# Shaping an antibody interface on a PUA domain

The target is the PUA domain of glutamate 5-kinase from Laribacter hongkongensis: AGRLVLDDGAARAVTARHTSLLPIGVIAVEGEFLRGDAVACVNSDGREVARGLANYSSDEARMIMRHPTRDIERLLGYV

The starting binder is an antibody Fv: VH: QITLKESGPTLVKPTQTLTLTCTVSGFSVANRAVHWIRQPPGKALEWLGVIWSDGNTNYNAAFMSRLTITKDNSKNQVVLTMNNMDPVDTATYYCARQTDVGEALEYWGQGTLVTVSS VL: DIQMTQSPSSLSASVGDRVTITCKASQDISDFLAWYQQKPGKAPKLLIYDASTRATGVPDRFSGSGYGTDFTFTISSLQPEDIATYFCQQYYLTPWTFGQGTKLEIK

Structure prediction before any mutation:
């Protein structure tokens, strides 16, 4: 199973405001997963704050984490 | 144990097409991305591109007009094709995989030297 | 493209010396920087990633520091087996780019 470690602001936004998780708010990618796999989002303490389906593989997620959305196409080579 | 190994011709004539195969073990190319990097003799490494687990690619723009990376998941192989080779393309070619925790390239093949000369 | 400039290009030092190599990025790359060791005829070996984190199994005499554009790689006490070329690599944006290397010799 895979985990996305969120910064504290992103963790609060996901739990309190039901907003989409942006790559800039992901500070670590743990485990191995493919697009469509279930992944957990955890806060800095390791506590699960959300769970959903991955839009990207773990390799791709590591590529785009801590980047603004505008960099995604350049980093991955597709939209 | 994770291994990658490059194979293919070691001598290519100018204008010919280079085809190199990266055979991996200890992981599946269906699950993990594979990068290609080359190193001209005595010079810096050059990143050529990556093929992601779903088959999408990202190429270095300097090479993308003549570079194709493909894979065969059933054979656990990634293939580099580079058209219109020139003597300046003489280099050691590597395939590599990222760490389990980030983007840095932890696992490298031994490399294969490709010489382009007439 | 992001240019990576290393200094010095070559370096000679004695066993036990502290060795320092620097790498400068042409733009801010945060901490998206790795250091590699490459011995003649061999593939590169990852030593440091994310500017300061040692890869698994790497002796603690190897360290890295820096953020943004200026990065430093240090060998605290040079050993005979450390003869190699060392280089940095940024992975902030594609194309990923590498420093030209620092050739380290023991005198």
């Amino acid at each position: 199973a895979g985990r996305l470690v969120l910064d504290d602001g992103a963790a609060r936004a996901v739990t309190a405001r039901h907003t989409s998780l942006l790559p800039i708010g992901v500070i670590a990618v743990e485990g191995e997963f493919l697009r469509g796999d279930a992944v957990a989002c955890v806060n800095s303490d390791g506590r699960e704050v959300a769970r959903g389906l991955a839009n990207y593989s773990s390799d791709e997620a590591r590529m785009i984490m801590r980047h603004p959305t505008r960099d995604i196409e350049r980093l991955l080579g597709y939209v | 144990q994770i291994t990658l190994k490059e194979s293919g011709p070691t001598l290519v004539k100018p204008t010919q097409t280079l085809t190199l195969t990266c055979t991996v073990s200890g992981f599946s190319v269906a699950n993990r991305a594979v990068h290609w990097i080359r190193q001209p003799p005595g010079k810096a490494l050059e990143w050529l591109g990556v093929i992601w687990s779903d088959g999408n690619t990202n190429y270095n723009a300097a090479f993308m007009s003549r570079l194709t990376i493909t894979k065969d998941n059933s054979k656990n192989q990634v293939v580099l094709t580079m058209n219109n080779m020139d003597p300046v393309d003489t280099a050691t070619y590597y395939c590599a995989r990222q760490t389990d925790v980030g983007e840095a390239l932890e696992y490298w093949g031994q490399g294969t030297l490709v010489t382009v000369s007439s | 493209d992001i240019q990576m400039t290393q200094s010095p290009s070559s370096l000679s030092a004695s066993v036990g010396d502290r060795v320092t190599i620097t790498c400068k990025a042409s733009q801010d790359i945060s901490d998206f920087l790795a250091w590699y060791q490459q011995k003649p005829g061999k593939a590169p070996k990852l030593l440091i990633y994310d500017a300061s984190t040692r890869a698994t199994g790497v002796p603690d005499r190897f360290s890295g520091s820096g953020y943004g554009t200026d990065f430093t790689f240090t060998i605290s006490s040079l050993q005979p087996e450390d003869i190699a070329t060392y280089f940095c690599q940024q992975y902030y944006l594609t194309p990923w780019t590498f420093g030209q290397g620092t050739k380290l010799e023991i005198k």

The site combines acidic residues (E32, D59, E60), a nonpolar patch (M63, L75, L76, Y78) and several arginines (R35, R62, R66, R74). Target residues carry no prefix, while H: and L: mark the binder's heavy and light chains, each numbered sequentially. All structures and binding outcomes here come from computation, and none has been measured. Each variant is compared with its parent, the best design so far.

## CDR-H2 and CDR-L3 around the nonpolar patch

H:W52F is predicted to bind worse. The parent's CDR-H2 tryptophan lies against D59, E60, M63, L76 and Y78 and hydrogen-bonds to the L76 backbone. Phenylalanine is smaller and lacks the indole NH, which may matter in this parent, but the variant has no reliable pose to confirm that.

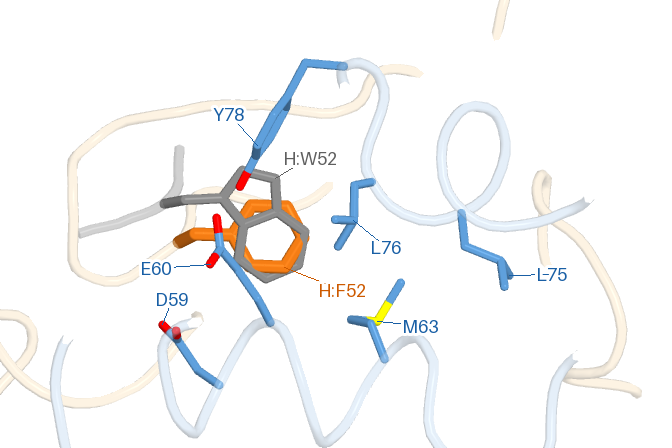
H:W52F among D59, E60, M63, L75, L76 and Y78, with the old side chain gray, the new one orange and target residues blue. These views use one predicted model apiece and draw its polar contacts as dashes; the discussion ignores those that don't recur across predictions.

For L:L93V, in CDR-L3, the predicted effect is negative. Leucine rests against D71, R74 and L75, and the shorter, β-branched valine may not reach as far. Its placement is uncertain, and leucine stays.

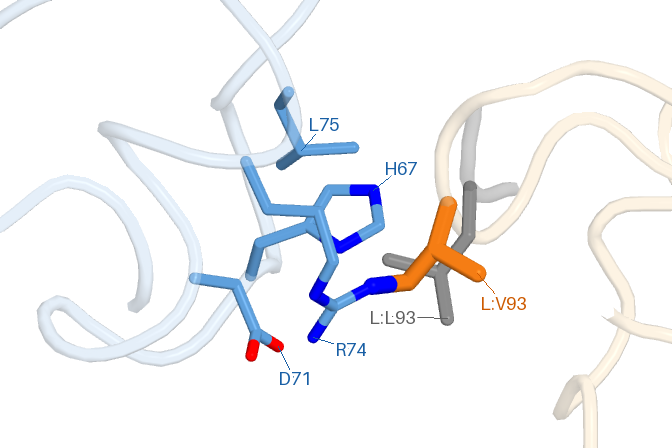
L:L93V beside target H67, D71, R74 and L75.

The neighboring mutation, L:Y92L, is expected to give a weaker binder. Tyrosine contacts H67 and hydrogen-bonds to it through the binder's backbone. Leucine could in principle keep that bond, so loss of the flat ring is a plausible cause, though the new pose is too uncertain to tell.

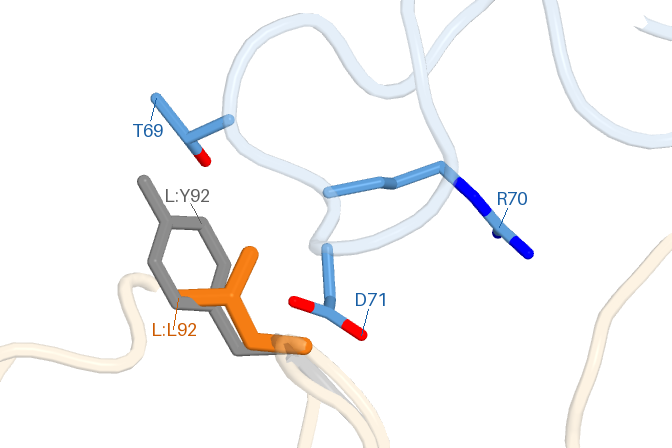
L:Y92L near target T69, R70 and D71, with the old binder overlaid on the new pose.

## Heavy-chain contacts with acids and backbone

H:R32N, in CDR-H1, is predicted to bind worse. Arginine lies along E32 and D59 and forms salt bridges with both, despite the like charge of R62 nearby. The variant cannot be placed with confidence, but asparagine may be too short to engage both acids.

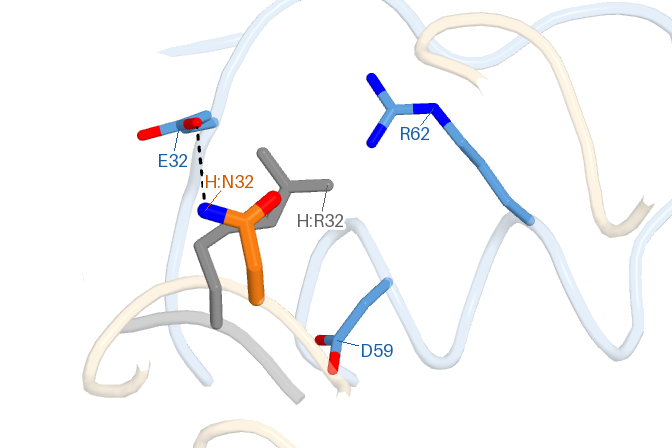
H:R32N with target E32, D59 and R62.

The predicted effect of H:N58G is negative. This CDR-H2 asparagine hydrogen-bonds to the backbone of R74 and L75 and sits against L76 and G77. No dependable pose emerges for glycine, which has no side chain to supply those bonds and may also loosen the local structure.

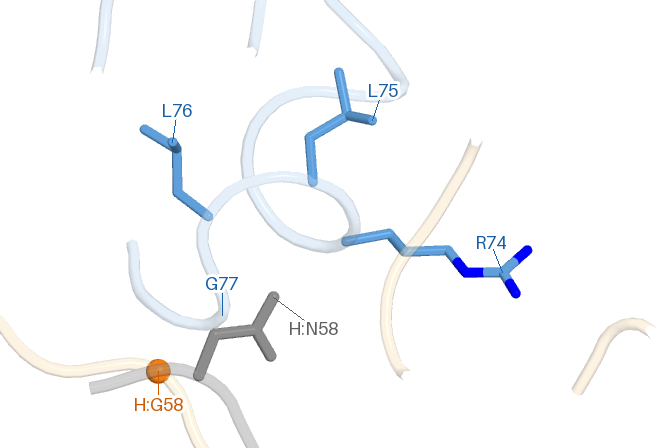
H:N58G next to target R74, L75, L76 and G77.

H:N31R is predicted to bind better and becomes the parent. Asparagine at this CDR-H1 position only grazes E32, L34 and D59, whereas arginine forms a salt bridge with E32 and leans on L34. Its charged tip and long aliphatic stem seem to suit an acid beside a hydrophobic residue. The gain comes even though H:W52 loses contact with Y78 in this model.

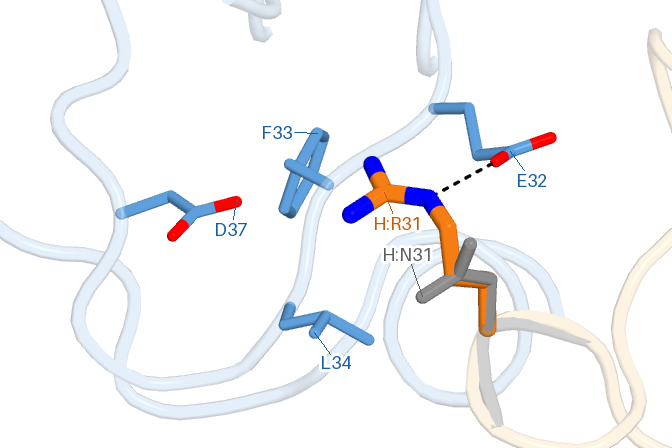
H:N31R with target E32, F33, L34 and D37.

With H:N58W, the design is expected to be a far weaker binder. A bulky indole probably cannot reproduce the small amide's hydrogen bonds to the R74 and L75 backbone, although there is no trustworthy pose to inspect. Together with the glycine result, this suggests a need for both the size and the polarity of asparagine.

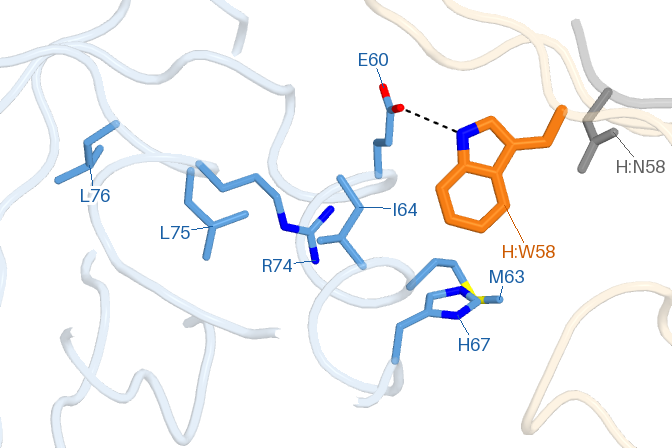
H:N58W among target E60, M63, I64, H67, R74, L75 and L76.

## The light chain at M63 and R66

L:W96V leaves predicted binding about the same. The CDR-L3 tryptophan touches M63, while valine makes no consistent target contact. Elsewhere, H:Q98 gains contact with D59 and H:E103 loses contact with R62. The tryptophan's contact appears dispensable or compensated, but with no gain the parent stands.

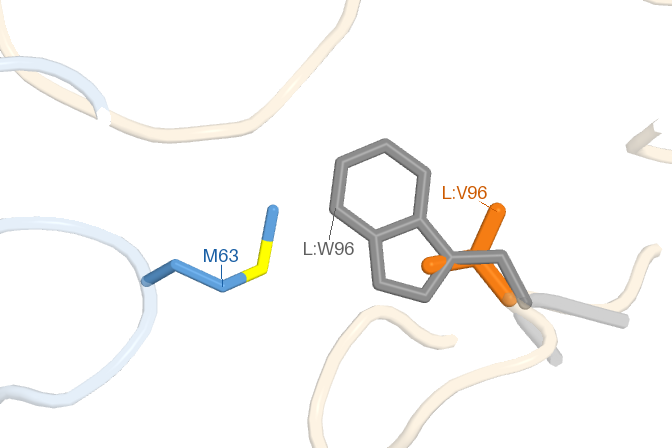
L:W96V and target M63.

For L:S30R, in CDR-L1, the predicted effect is slightly positive, and the mutation is carried forward. Serine hydrogen-bonds to R66, and arginine bonds to that residue's backbone. The longer side chain may reach the backbone favorably, while the closeness of the two positive charges may limit the benefit.

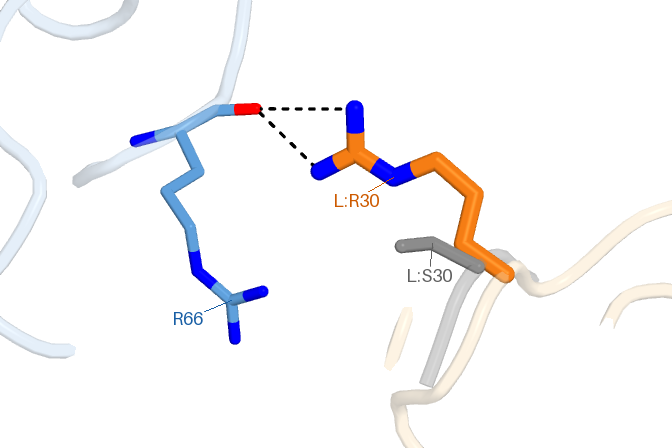
L:S30R beside target R66.

## CDR-H2 near L76 and Y78

H:W52F, now made in the parent carrying H:N31R + L:S30R, is predicted to bind about as well as that parent and is not kept. Phenylalanine retains E60, M63 and L76 but gives up D59, Y78 and the backbone hydrogen bond, and H:R31 slips off L34. The same mutation is unfavorable in the starting design, so its effect seems to depend on context. Perhaps the added arginines make the smaller ring tolerable.

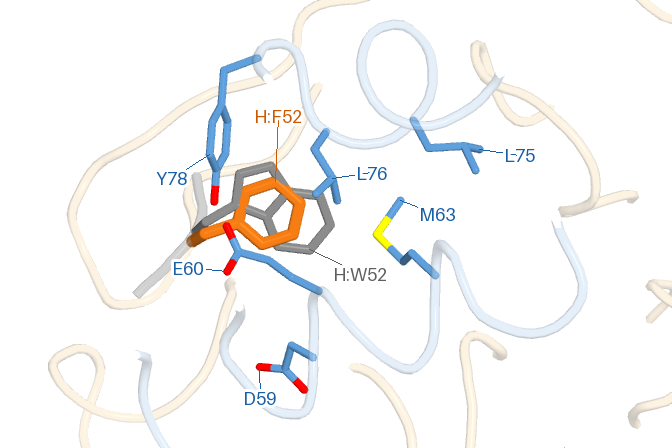
H:W52F with target D59, E60, M63, L75, L76 and Y78.

H:N56Y is expected to be a weaker binder. Both side chains lie against Y78, so the ring adds no new partner, and H:R31 loses its L34 contact. That loss also occurs in the neutral variant just described, so the contacts do not readily explain the decline.

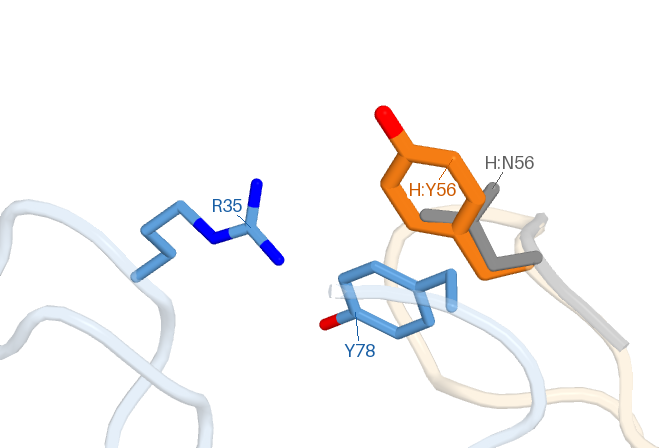
H:N56Y near target R35 and Y78.

## The heavy chain along the helix from D59 to M63

H:E103P, in CDR-H3, is predicted to bind far better and becomes the parent. Glutamate lies against R62 and M63, whereas proline only brushes them, so direct contacts do not account for the gain. Proline restricts the backbone and may hold the loop in a shape suited to binding. It also removes a carboxylate that forms no salt bridge with the target and may be costly to strip of water.

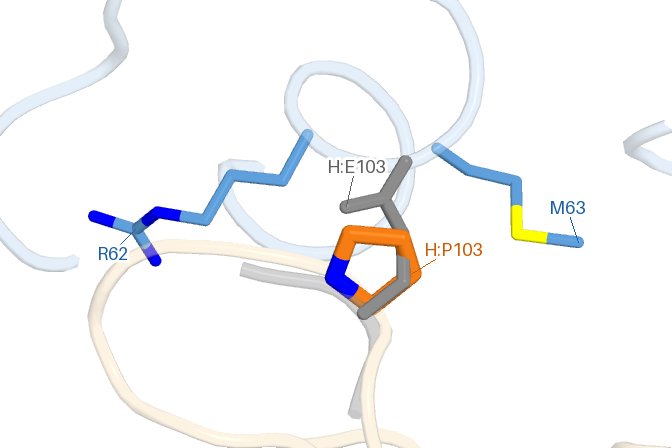
H:E103P beside target R62 and M63.

The predicted effect of H:W52L is negative. Leucine keeps E60, L76 and Y78 but loses D59, M63 and the hydrogen bond to L76. H:P103 settles against R62 and M63, while H:R31 leaves L34. Since phenylalanine keeps M63 in the variant where it is tolerated, an aromatic face may cover this patch better than a branched chain, although the parents differ.

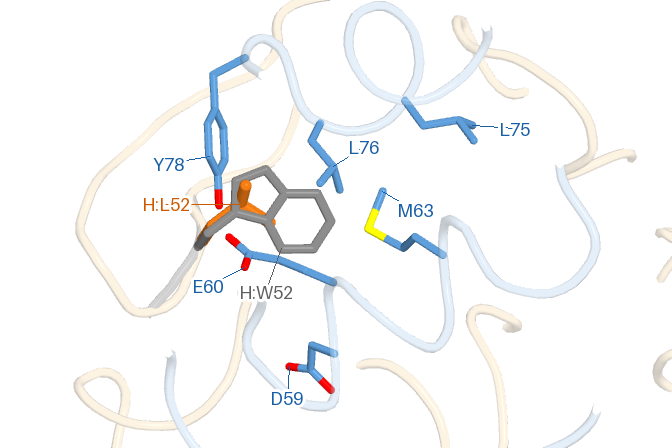
H:W52L among target D59, E60, M63, L75, L76 and Y78.

H:R32H has a roughly neutral predicted effect, and arginine stays. Histidine replaces the salt bridges to E32 and D59 with hydrogen bonds and still rests on E32. In addition, H:R31 packs against E32, H:Q98 bonds to the D59 backbone, and H:P103 meets M63. Set beside the asparagine variant, this suggests that reaching both acids may matter more than carrying a full charge.

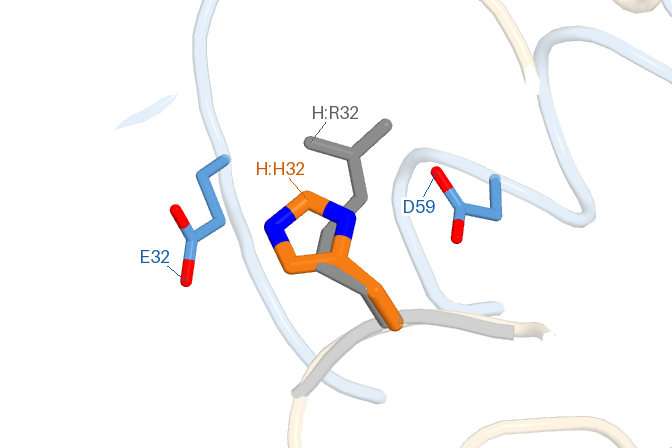
H:R32H with target E32 and D59.

## CDR-L1 at the loop from M65 to H67

L:F32Y is predicted to bind worse. Phenylalanine lies across R66 and H67. Tyrosine keeps R66 and adds a hydrogen bond to the M65 backbone, but loses H67, and L:L93 loses D71. New packing of H:P103 on M63 and L:R30 on R66 does not make up the difference. Satisfying the hydroxyl may draw the ring out of a more favorable position.

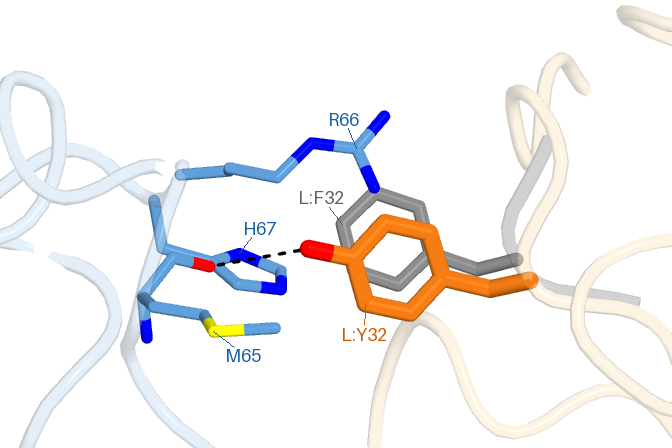
L:F32Y against target M65, R66 and H67.

## The whole interface

The best design overall is H:N31R + H:E103P + L:S30R. It has a confidently modelled interface and is predicted to bind far better than the start.

Its sequence is: VH: QITLKESGPTLVKPTQTLTLTCTVSGFSVARRAVHWIRQPPGKALEWLGVIWSDGNTNYNAAFMSRLTITKDNSKNQVVLTMNNMDPVDTATYYCARQTDVGPALEYWGQGTLVTVSS VL: DIQMTQSPSSLSASVGDRVTITCKASQDIRDFLAWYQQKPGKAPKLLIYDASTRATGVPDRFSGSGYGTDFTFTISSLQPEDIATYFCQQYYLTPWTFGQGTKLEIK

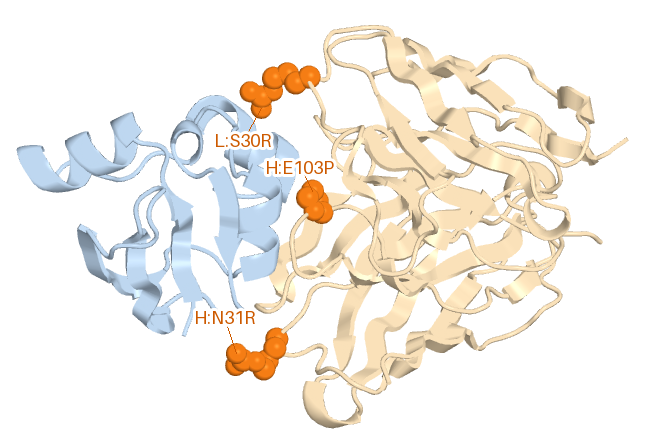
The final complex, with the target pale blue, the binder pale orange and the side chains changed by H:N31R + H:E103P + L:S30R as orange spheres.

In the heavy chain, the predictions favor hydrogen-bond donors that reach E32 and D59: arginine at H:31, and arginine or histidine at H:32. They favor a broad aromatic at H:52 over the nonpolar patch, most dependably tryptophan, and asparagine at H:58 for the R74 and L75 backbone. Proline at H:103 gives the largest predicted gain, possibly through loop shape.

In the light chain, they favor L:F32 and L:Y92 around R66 and H67, leucine at L:93 and, slightly, arginine at L:30, while L:96 tolerates valine. They argue against asparagine at H:32, leucine at H:52 or L:92, valine at L:93, and either glycine or a bulky ring at H:58. Tyrosine at H:56 or L:32 is also best avoided, since neither the extra ring nor the extra hydrogen bond improves predicted binding there.